User: The target is the Clp protease protein ClpS from Bacteroidota: MATFIQNSIRDYEDPKRKYEEDVLVLDEVDDVYKLILHNDDIHTFDEVINALIEICNHDLLQAEQCTMLVHYKGKCTVKTGSMDLLKPMHEKLIARSLTSEIV

My starting antibody Fv, numbered sequentially along each chain, is: VH: EVQLVESGAEVKKPGSSVKVSCKASGGFLEMSIFSWVRQAPGQGLEWMGGIIPEFGLTNYAQKFQGRVTITADRSTSTVYMELSGLRSEDTAVYYCARNNLPYDTEDIALWGRGTLVTVSS VL: QSVLTQPPSASGTPGQRVTISCSGSSSYFGLISFYWYQQLPGTAPKLLIYRNNKRPSGVPDRFSGSKSGTSASLAISGLRSEDEADYYCATIRLVDVLLVFGGGTKLTVL

Modelled complex:
Amino acid sequence: MATFIQNSIRDYEDPKRKYEEDVLVLDEVDDVYKLILHNDDIHTFDEVINALIEICNHDLLQAEQCTMLVHYKGKCTVKTGSMDLLKPMHEKLIARSLTSEIV
Amino acid sequence: EVQLVESGAEVKKPGSSVKVSCKASGGFLEMSIFSWVRQAPGQGLEWMGGIIPEFGLTNYAQKFQGRVTITADRSTSTVYMELSGLRSEDTAVYYCARNNLPYDTEDIALWGRGTLVTVSS
Amino acid sequence: QSVLTQPPSASGTPGQRVTISCSGSSSYFGLISFYWYQQLPGTAPKLLIYRNNKRPSGVPDRFSGSKSGTSASLAISGLRSEDEADYYCATIRLVDVLLVFGGGTKLTVL
């Protein structure tokens, strides 16, 4: 008699999980990247403002201030955080033909 | 404490110009809009125009376009409004106001005490 | 000429709640935050509400603001005689260096 058993066996009784959580917390302090939006002469202020609200989760006032800095000073940091946070935002900004980079 | 200190009351003849000053005693703050707002006797507030001194940007209400000029002197932290071609209906109190609009903290609005400009023939 | 419309007057009795409306005439106002100013007789205006519903430090919590679409409302609960003043709604558009006032509402406390 042969029975094919494929069980997901939970393989832990976990005192280690507490230590790994502590380690992960410490590791998250290490690197903060910046998402930078650069000026272009193509998009209107409203297009840039709406992109910052929709993609970077700005409120209106923050989006207005960043838009002015981009236009009059050449660039603005629009978000800071991990690469996992910033990369999707960067890709969405590029999809709108905006000029962004992560540094 | 930060204050907006306006120049003193003026009496002007029709056809002349007036220049009112507004000194920000705490200096200019980033992302502040300075406005000139007038109020004729018994009337509402009337925005004349504004300036963002950080960028040297101005805008004027259409009614005053061509008669009003707003400037800033960053070295003295002073904003000016000059209104030309004065008429009796320009008799009003002229306020300067500053709106500091930080997106992550409380908005701050300051107003000068107002400058009475009387235009009489 | 204001693009924000307020009733020219409002009234109430002490202890009552009053509201003052402010209507924007275009979809433009749907994206923009509303501000409220109080002007007591013979004084400069004072900021009462910013960004639709927030109170500056020192403003009593019986003053509240709200926004619905292109319109805003100021509510004053527990009305007091010292609330007799002119009330102005406004919008600020930073990127345009633009401040727009409503025509004002004279509040009388009976």

How does it sit?

Model: All structures and effects on binding here are computed, not measured. I label binder residues heavy or light; unlabelled residues are the target's.

The Fv covers a helical surface. Heavy M31, F55 and L57 meet the stretch from Q65 to K73, while heavy L101, heavy Y103 and light R51 gather around L61. Light L94 and V95 hydrogen-bond to E64 through their backbones and rest against M68, with light V95 also reaching F45 and I49. Light R93 forms a salt bridge with D46. This design is our first template, the one each step is compared with until a better one replaces it.

User: Suppose heavy Y103D and light I32Y are present. Heavy Y103 lies against L61 and Q62, and light I32 grazes L60. Does the binder become poorer?

Model: No, it is predicted to be about as good, so the template stays. The pose shifts: light Y32 settles on L60 and light R93 against E64, but heavy D103 has no lasting contact and light V95 leaves I49. Gains and losses may cancel.

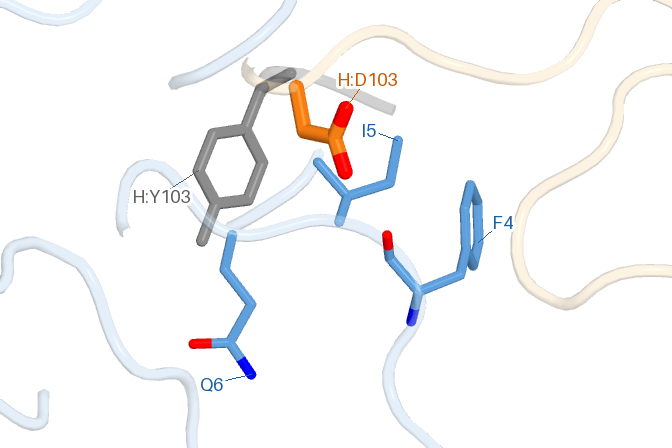
Heavy Y103D with target F4, I5 and Q6, showing the old side chain in gray, the new in orange and target residues in blue. Throughout, dashed lines are the polar contacts of just the one model drawn; the text goes by what most predictions agree on, which may be fewer bonds.

User: Is heavy D107E with light L94D a gain or a loss? Heavy D107 brushes L61; light L94 contacts E64, Q65 and M68.

Model: Seemingly a large loss, with no reliable pose predicted. An aspartate at light 94 would trade a nonpolar contact for negative charge beside E64, a plausible cause, though the heavy edit may contribute.

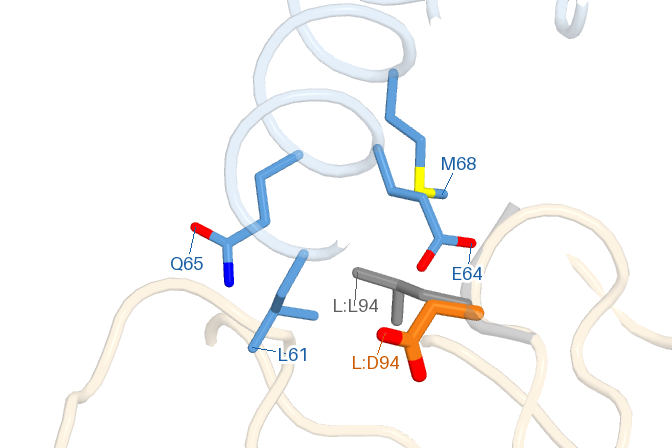
Light L94D with target L61, E64, Q65 and M68.

User: I'm considering ordering heavy Y103L with light R93W, replacing the tyrosine on L61 and Q62 and the arginine paired with D46. Better or worse?

Model: Far worse in the prediction, which finds no convincing placement. Since heavy 103 tolerates aspartate in the first step, I suspect the bulky, uncharged tryptophan near D46 and E64.

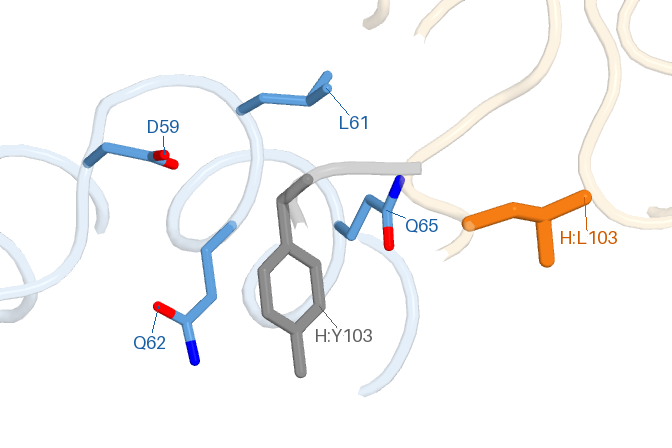
Heavy Y103L with target D59, L61, Q62 and Q65.

User: Does heavy L101D/Y103F sacrifice binding strength? Both old residues touch L61, and the heavy L101 backbone bonds to Q65.

Model: No, predicted strength is preserved, and the template stands. Heavy D101 only skims L61 and heavy F103 only skims Q65, while light L31 picks up L60. Neither original side chain appears essential.

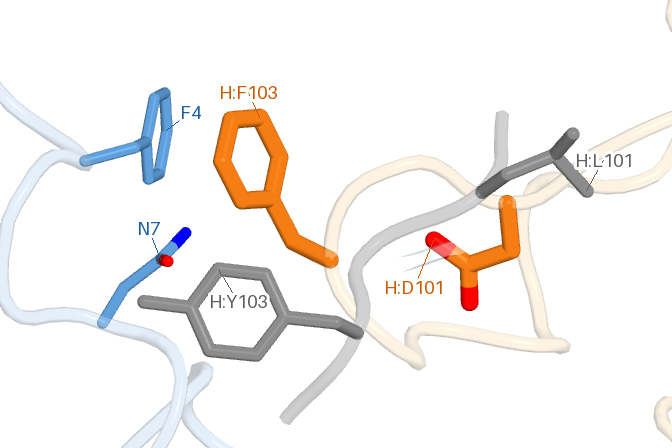
Heavy L101D/Y103F with target F4 and N7.

User: With light I32Y/R93S, replacing the faint L60 contact and the D46 salt bridge, is the binder stronger or weaker?

Model: Neither; modelled binding is comparable, so we keep the template. In a shifted pose, light Y32 rests on L60, light S93 hydrogen-bonds to E64, and light L94 loses M68. A small polar residue can apparently stand in for the arginine.

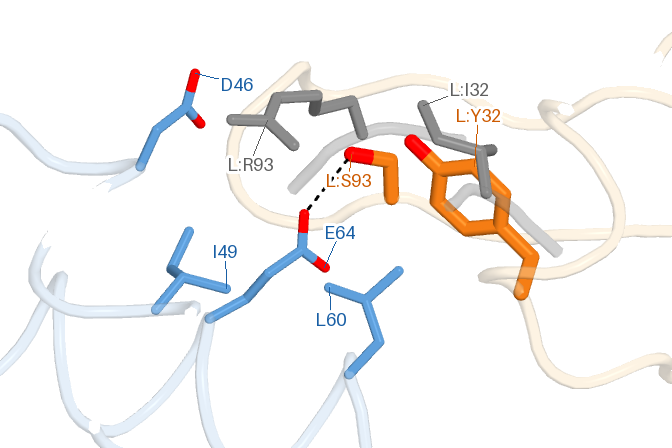
Light I32Y/R93S with target D46, I49, L60 and E64.

User: Heavy L57 touches Y72, heavy Y103 touches L61 and Q62, and light I32 grazes L60. Claim: heavy L57V/Y103E with light I32Y binds about as well as the template. True or false?

Model: False; it is predicted to bind better and becomes the template. Heavy V57 keeps Y72, heavy E103 just brushes L61, and light Y32 lies against L60. The ring's extra surface may help, but both earlier variants carrying it come out level, so the credit belongs to the combination.

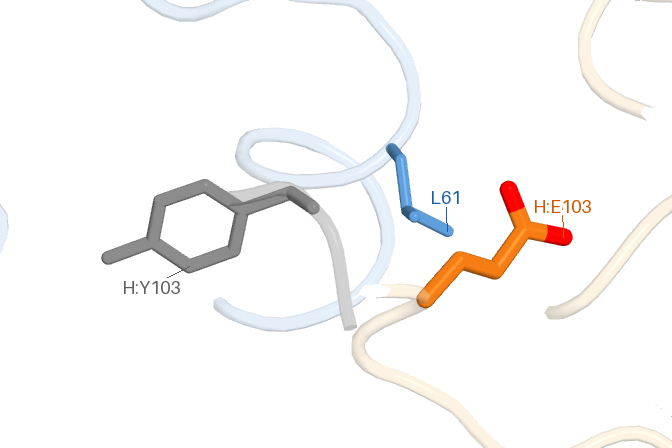
Heavy Y103E with target L61.

User: Suppose light R51Y/R93K is present. These arginines currently pair with D59 and D46, respectively. Is the binder poorer?

Model: No, it is expected to be about as good, and the template is unchanged. Light K93 retains the D46 salt bridge, light Y51 trades D59 for contact with L61, and heavy F55 loses L69. Nonpolar contact may offset the missing charge pair.

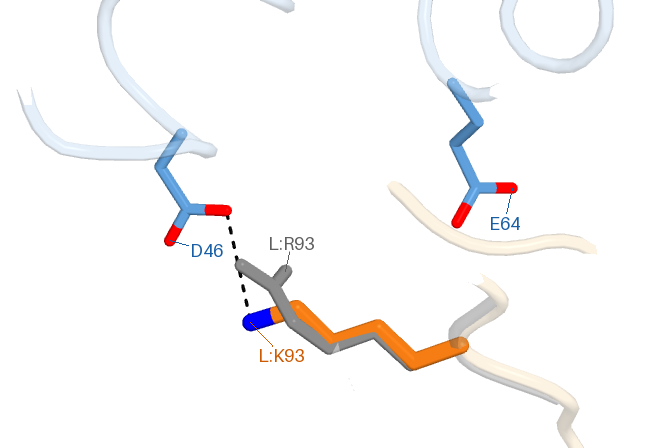
Light R93K with target D46 and E64.

User: Is heavy L101F/E106D a gain or a loss? Heavy L101 sits on L61, while heavy E106 has no stable contact.

Model: A predicted gain, making this the new template. The pose shifts and heavy F101 spans L61 and Q65, although heavy F55 leaves L69. The broader ring is a plausible reason, but heavy D106, still off the target, could shape the loop.

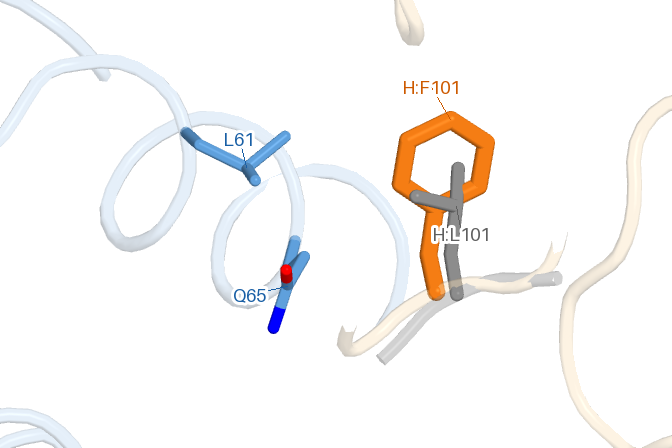
Heavy L101F with target L61 and Q65.

User: Would light R51I/R93Y/V95Y be a better or worse order? It replaces the residues paired with D59 and D46, plus the valine against F45, I49, E64 and M68.

Model: Predicted binding drops sharply, leaving no dependable pose. Two salt bridges go, and tyrosine may be too large for the valine's site. The three effects cannot be separated.

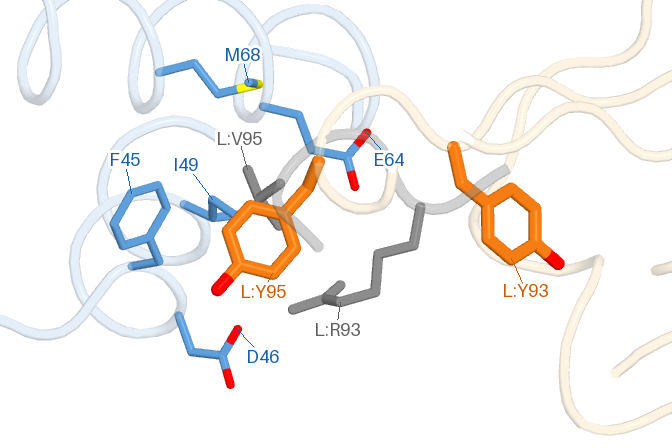
Light R93Y/V95Y with target F45, D46, I49, E64 and M68.

User: Does heavy P102K with light R93S sacrifice strength? The proline grazes Q65, and the arginine pairs with D46.

Model: No, computed strength holds, and so does the template. As the pose shifts, heavy K102 finds no steady partner and heavy F101 loses its packing against Q65. Light S93 again bonds to E64, which may compensate for the salt bridge.

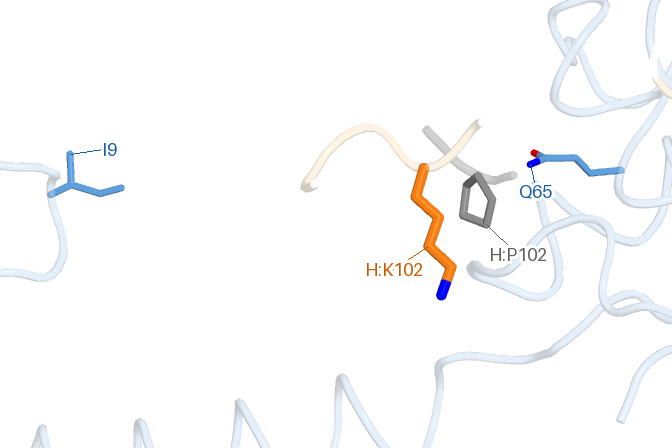
Heavy P102K with target I9 and Q65.

User: Heavy F101 covers L61 and Q65, light Y32 touches L60, and light R51 contacts D59 and L61. Is heavy F101S with light Y32I/R51K stronger or weaker?

Model: Comparable in the prediction, so it isn't adopted. Light K51 keeps both partners, but heavy S101 disengages and light I32 hardly reaches L60. The shifted pose also separates heavy M31 from L69 and breaks a salt bridge between heavy E54 and K73. The contacts don't explain why this costs so little.

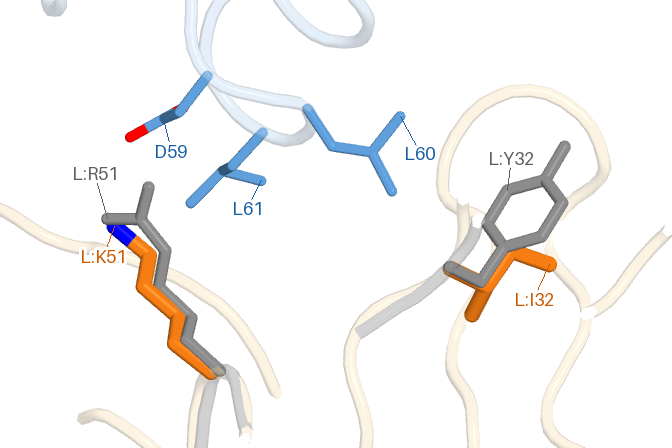
Light Y32I/R51K with target D59, L60 and L61.

User: Heavy F101 still spans L61 and Q65, and light L99 has no regular contact. Claim: heavy F101L with light L99Q matches the template. True or false?

Model: False; it is predicted to bind worse. The pose shifts, with heavy L101 retaining only L61 and light Q99 staying off the target. Losing the ring may matter, yet serine is tolerated there in the previous step, so an indirect effect of light L99Q is also possible.

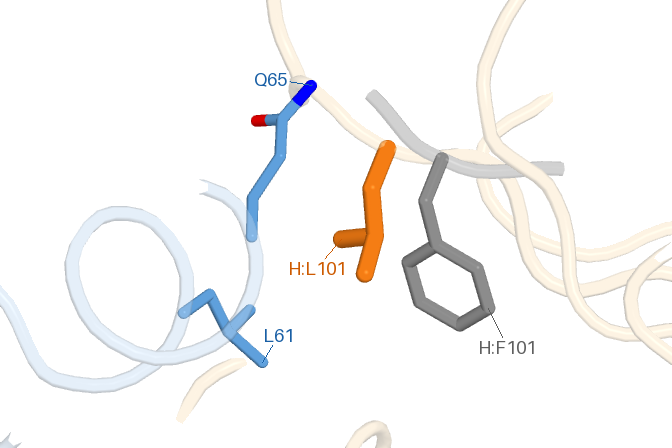
Heavy F101L with target L61 and Q65.

User: Suppose heavy F55D and light L31F are present. Heavy F55 lies across M68, Y72 and K73; light L31 skims L60. Is the binder poorer?

Model: Yes, it is predicted to be much poorer, and it takes a different pose. Light F31 meets L60, while heavy D55 touches and hydrogen-bonds to Y72 alone. A short, charged side chain probably cannot replace the ring's broad nonpolar contact, though the light edit may share the blame.

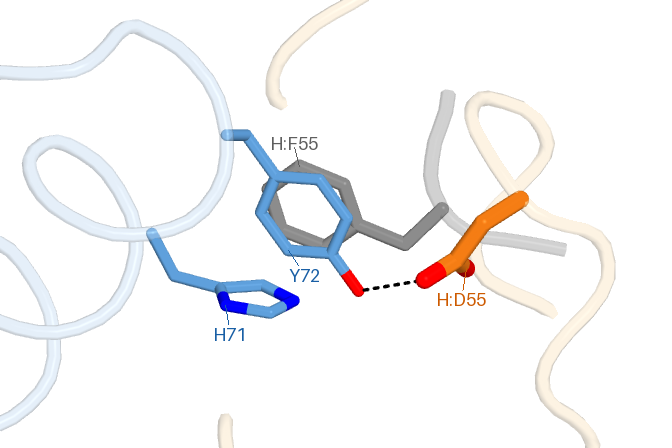
Heavy F55D with target H71 and Y72.

User: Is light N52K/V95F a gain or a loss? Light N52 has no steady contact, and light V95 nestles among F45, I49, E64 and M68.

Model: Seemingly a large loss; the prediction yields no trustworthy pose. Both variants with an aromatic at light 95 fare this way, suggesting a tight site, although neither tests that edit alone.

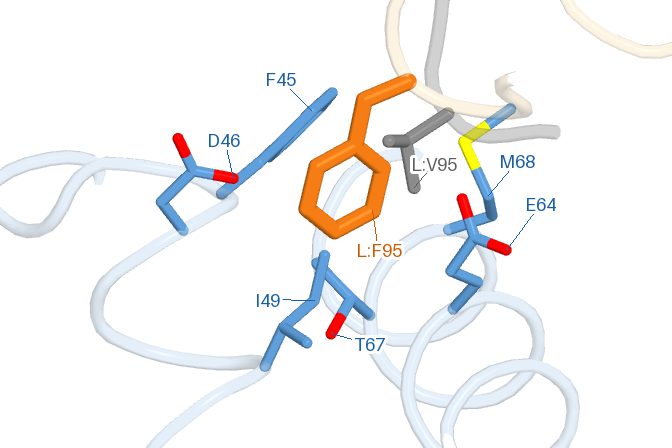
Light V95F with target F45, D46, I49, E64, T67 and M68.

User: What about ordering heavy E54D with light S33W? Heavy E54 forms a salt bridge with K73, and light S33 has no lasting partner. Better or worse?

Model: Worse; predicted binding drops. Heavy D54 scarcely reaches K73, while light W33 meets L61 and light V95 gains T67 in a shifted pose. The shorter acid or the added bulk could be responsible, though other variants cope without that salt bridge.

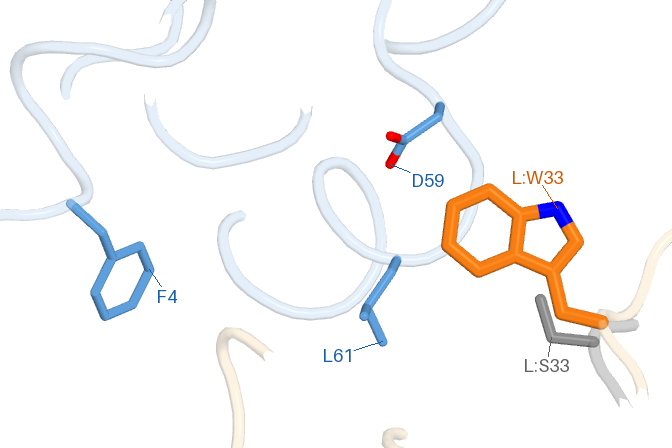
Light S33W with target F4, D59 and L61.

User: Does heavy P102S with light Y28S sacrifice strength? The proline brushes Q65, and the tyrosine has no stable contact.

Model: No, predicted strength improves, and this becomes the template. Heavy S102 only grazes L61 and Q65, and light S28 stays clear, so the benefit is probably indirect, through loop shape. In the shifted pose, light L31 gains D46 and N50, and heavy F101 swaps packing against Q65 for a backbone hydrogen bond to it. The salt bridges from heavy E54 to K73 and light R51 to D59 disappear.

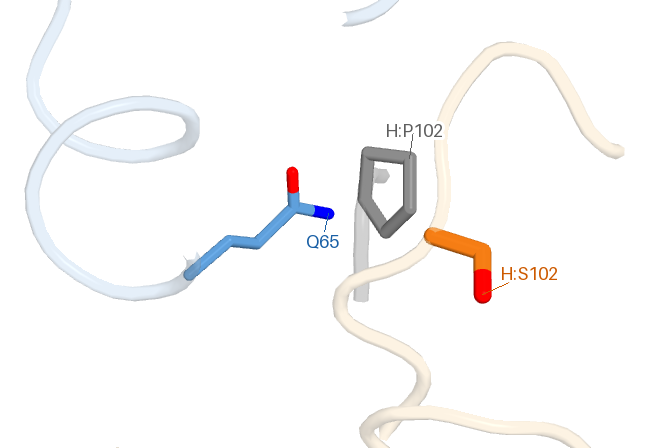
Heavy P102S with target Q65.

User: Which design is best overall?

Model: That latest template, carrying heavy L57V/L101F/P102S/Y103E/E106D and light Y28S/I32Y. It has a confidently modelled interface and is predicted to bind far better than the start. Its sequence is: VH: EVQLVESGAEVKKPGSSVKVSCKASGGFLEMSIFSWVRQAPGQGLEWMGGIIPEFGVTNYAQKFQGRVTITADRSTSTVYMELSGLRSEDTAVYYCARNNFSEDTDDIALWGRGTLVTVSS VL: QSVLTQPPSASGTPGQRVTISCSGSSSSFGLYSFYWYQQLPGTAPKLLIYRNNKRPSGVPDRFSGSKSGTSASLAISGLRSEDEADYYCATIRLVDVLLVFGGGTKLTVL

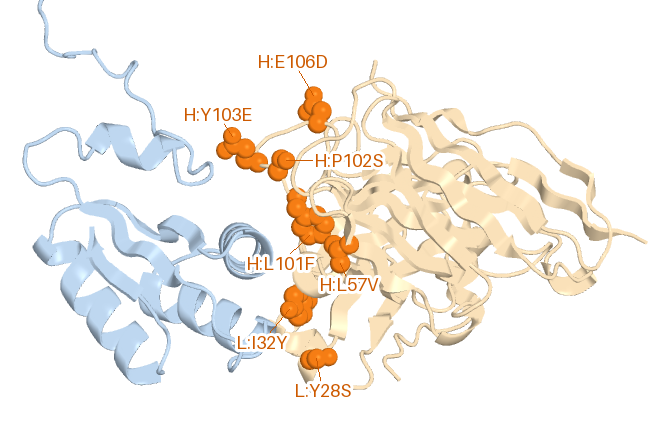
The whole final complex, with the target pale blue, the binder pale orange and side chains that differ from the start as orange spheres.

User: So what does this target want from a binder?

Model: The predictions favor nonpolar coverage of its helices, with a few polar anchors. At the core, light L94 and V95 supply aliphatic side chains around F45, I49, E64, T67 and M68, plus a backbone bond from light L94 to E64. Heavy F55 lays a ring across M68, Y72 and K73, flanked by nonpolar heavy M31 and V57. Light L31 covers D46, I49 and N50, while light Y32 reaches I49, L60 and E64 and hydrogen-bonds to D46.

Light 93 suits a positive or small polar residue. Around L61 there is more freedom: the best design uses heavy F101 and light R51, but both tolerate substitutes, as does heavy 103.

The predictions argue against acids at light 94 or heavy 55 and aromatics at light 93 or 95, with the caveat that each of those edits comes alongside others.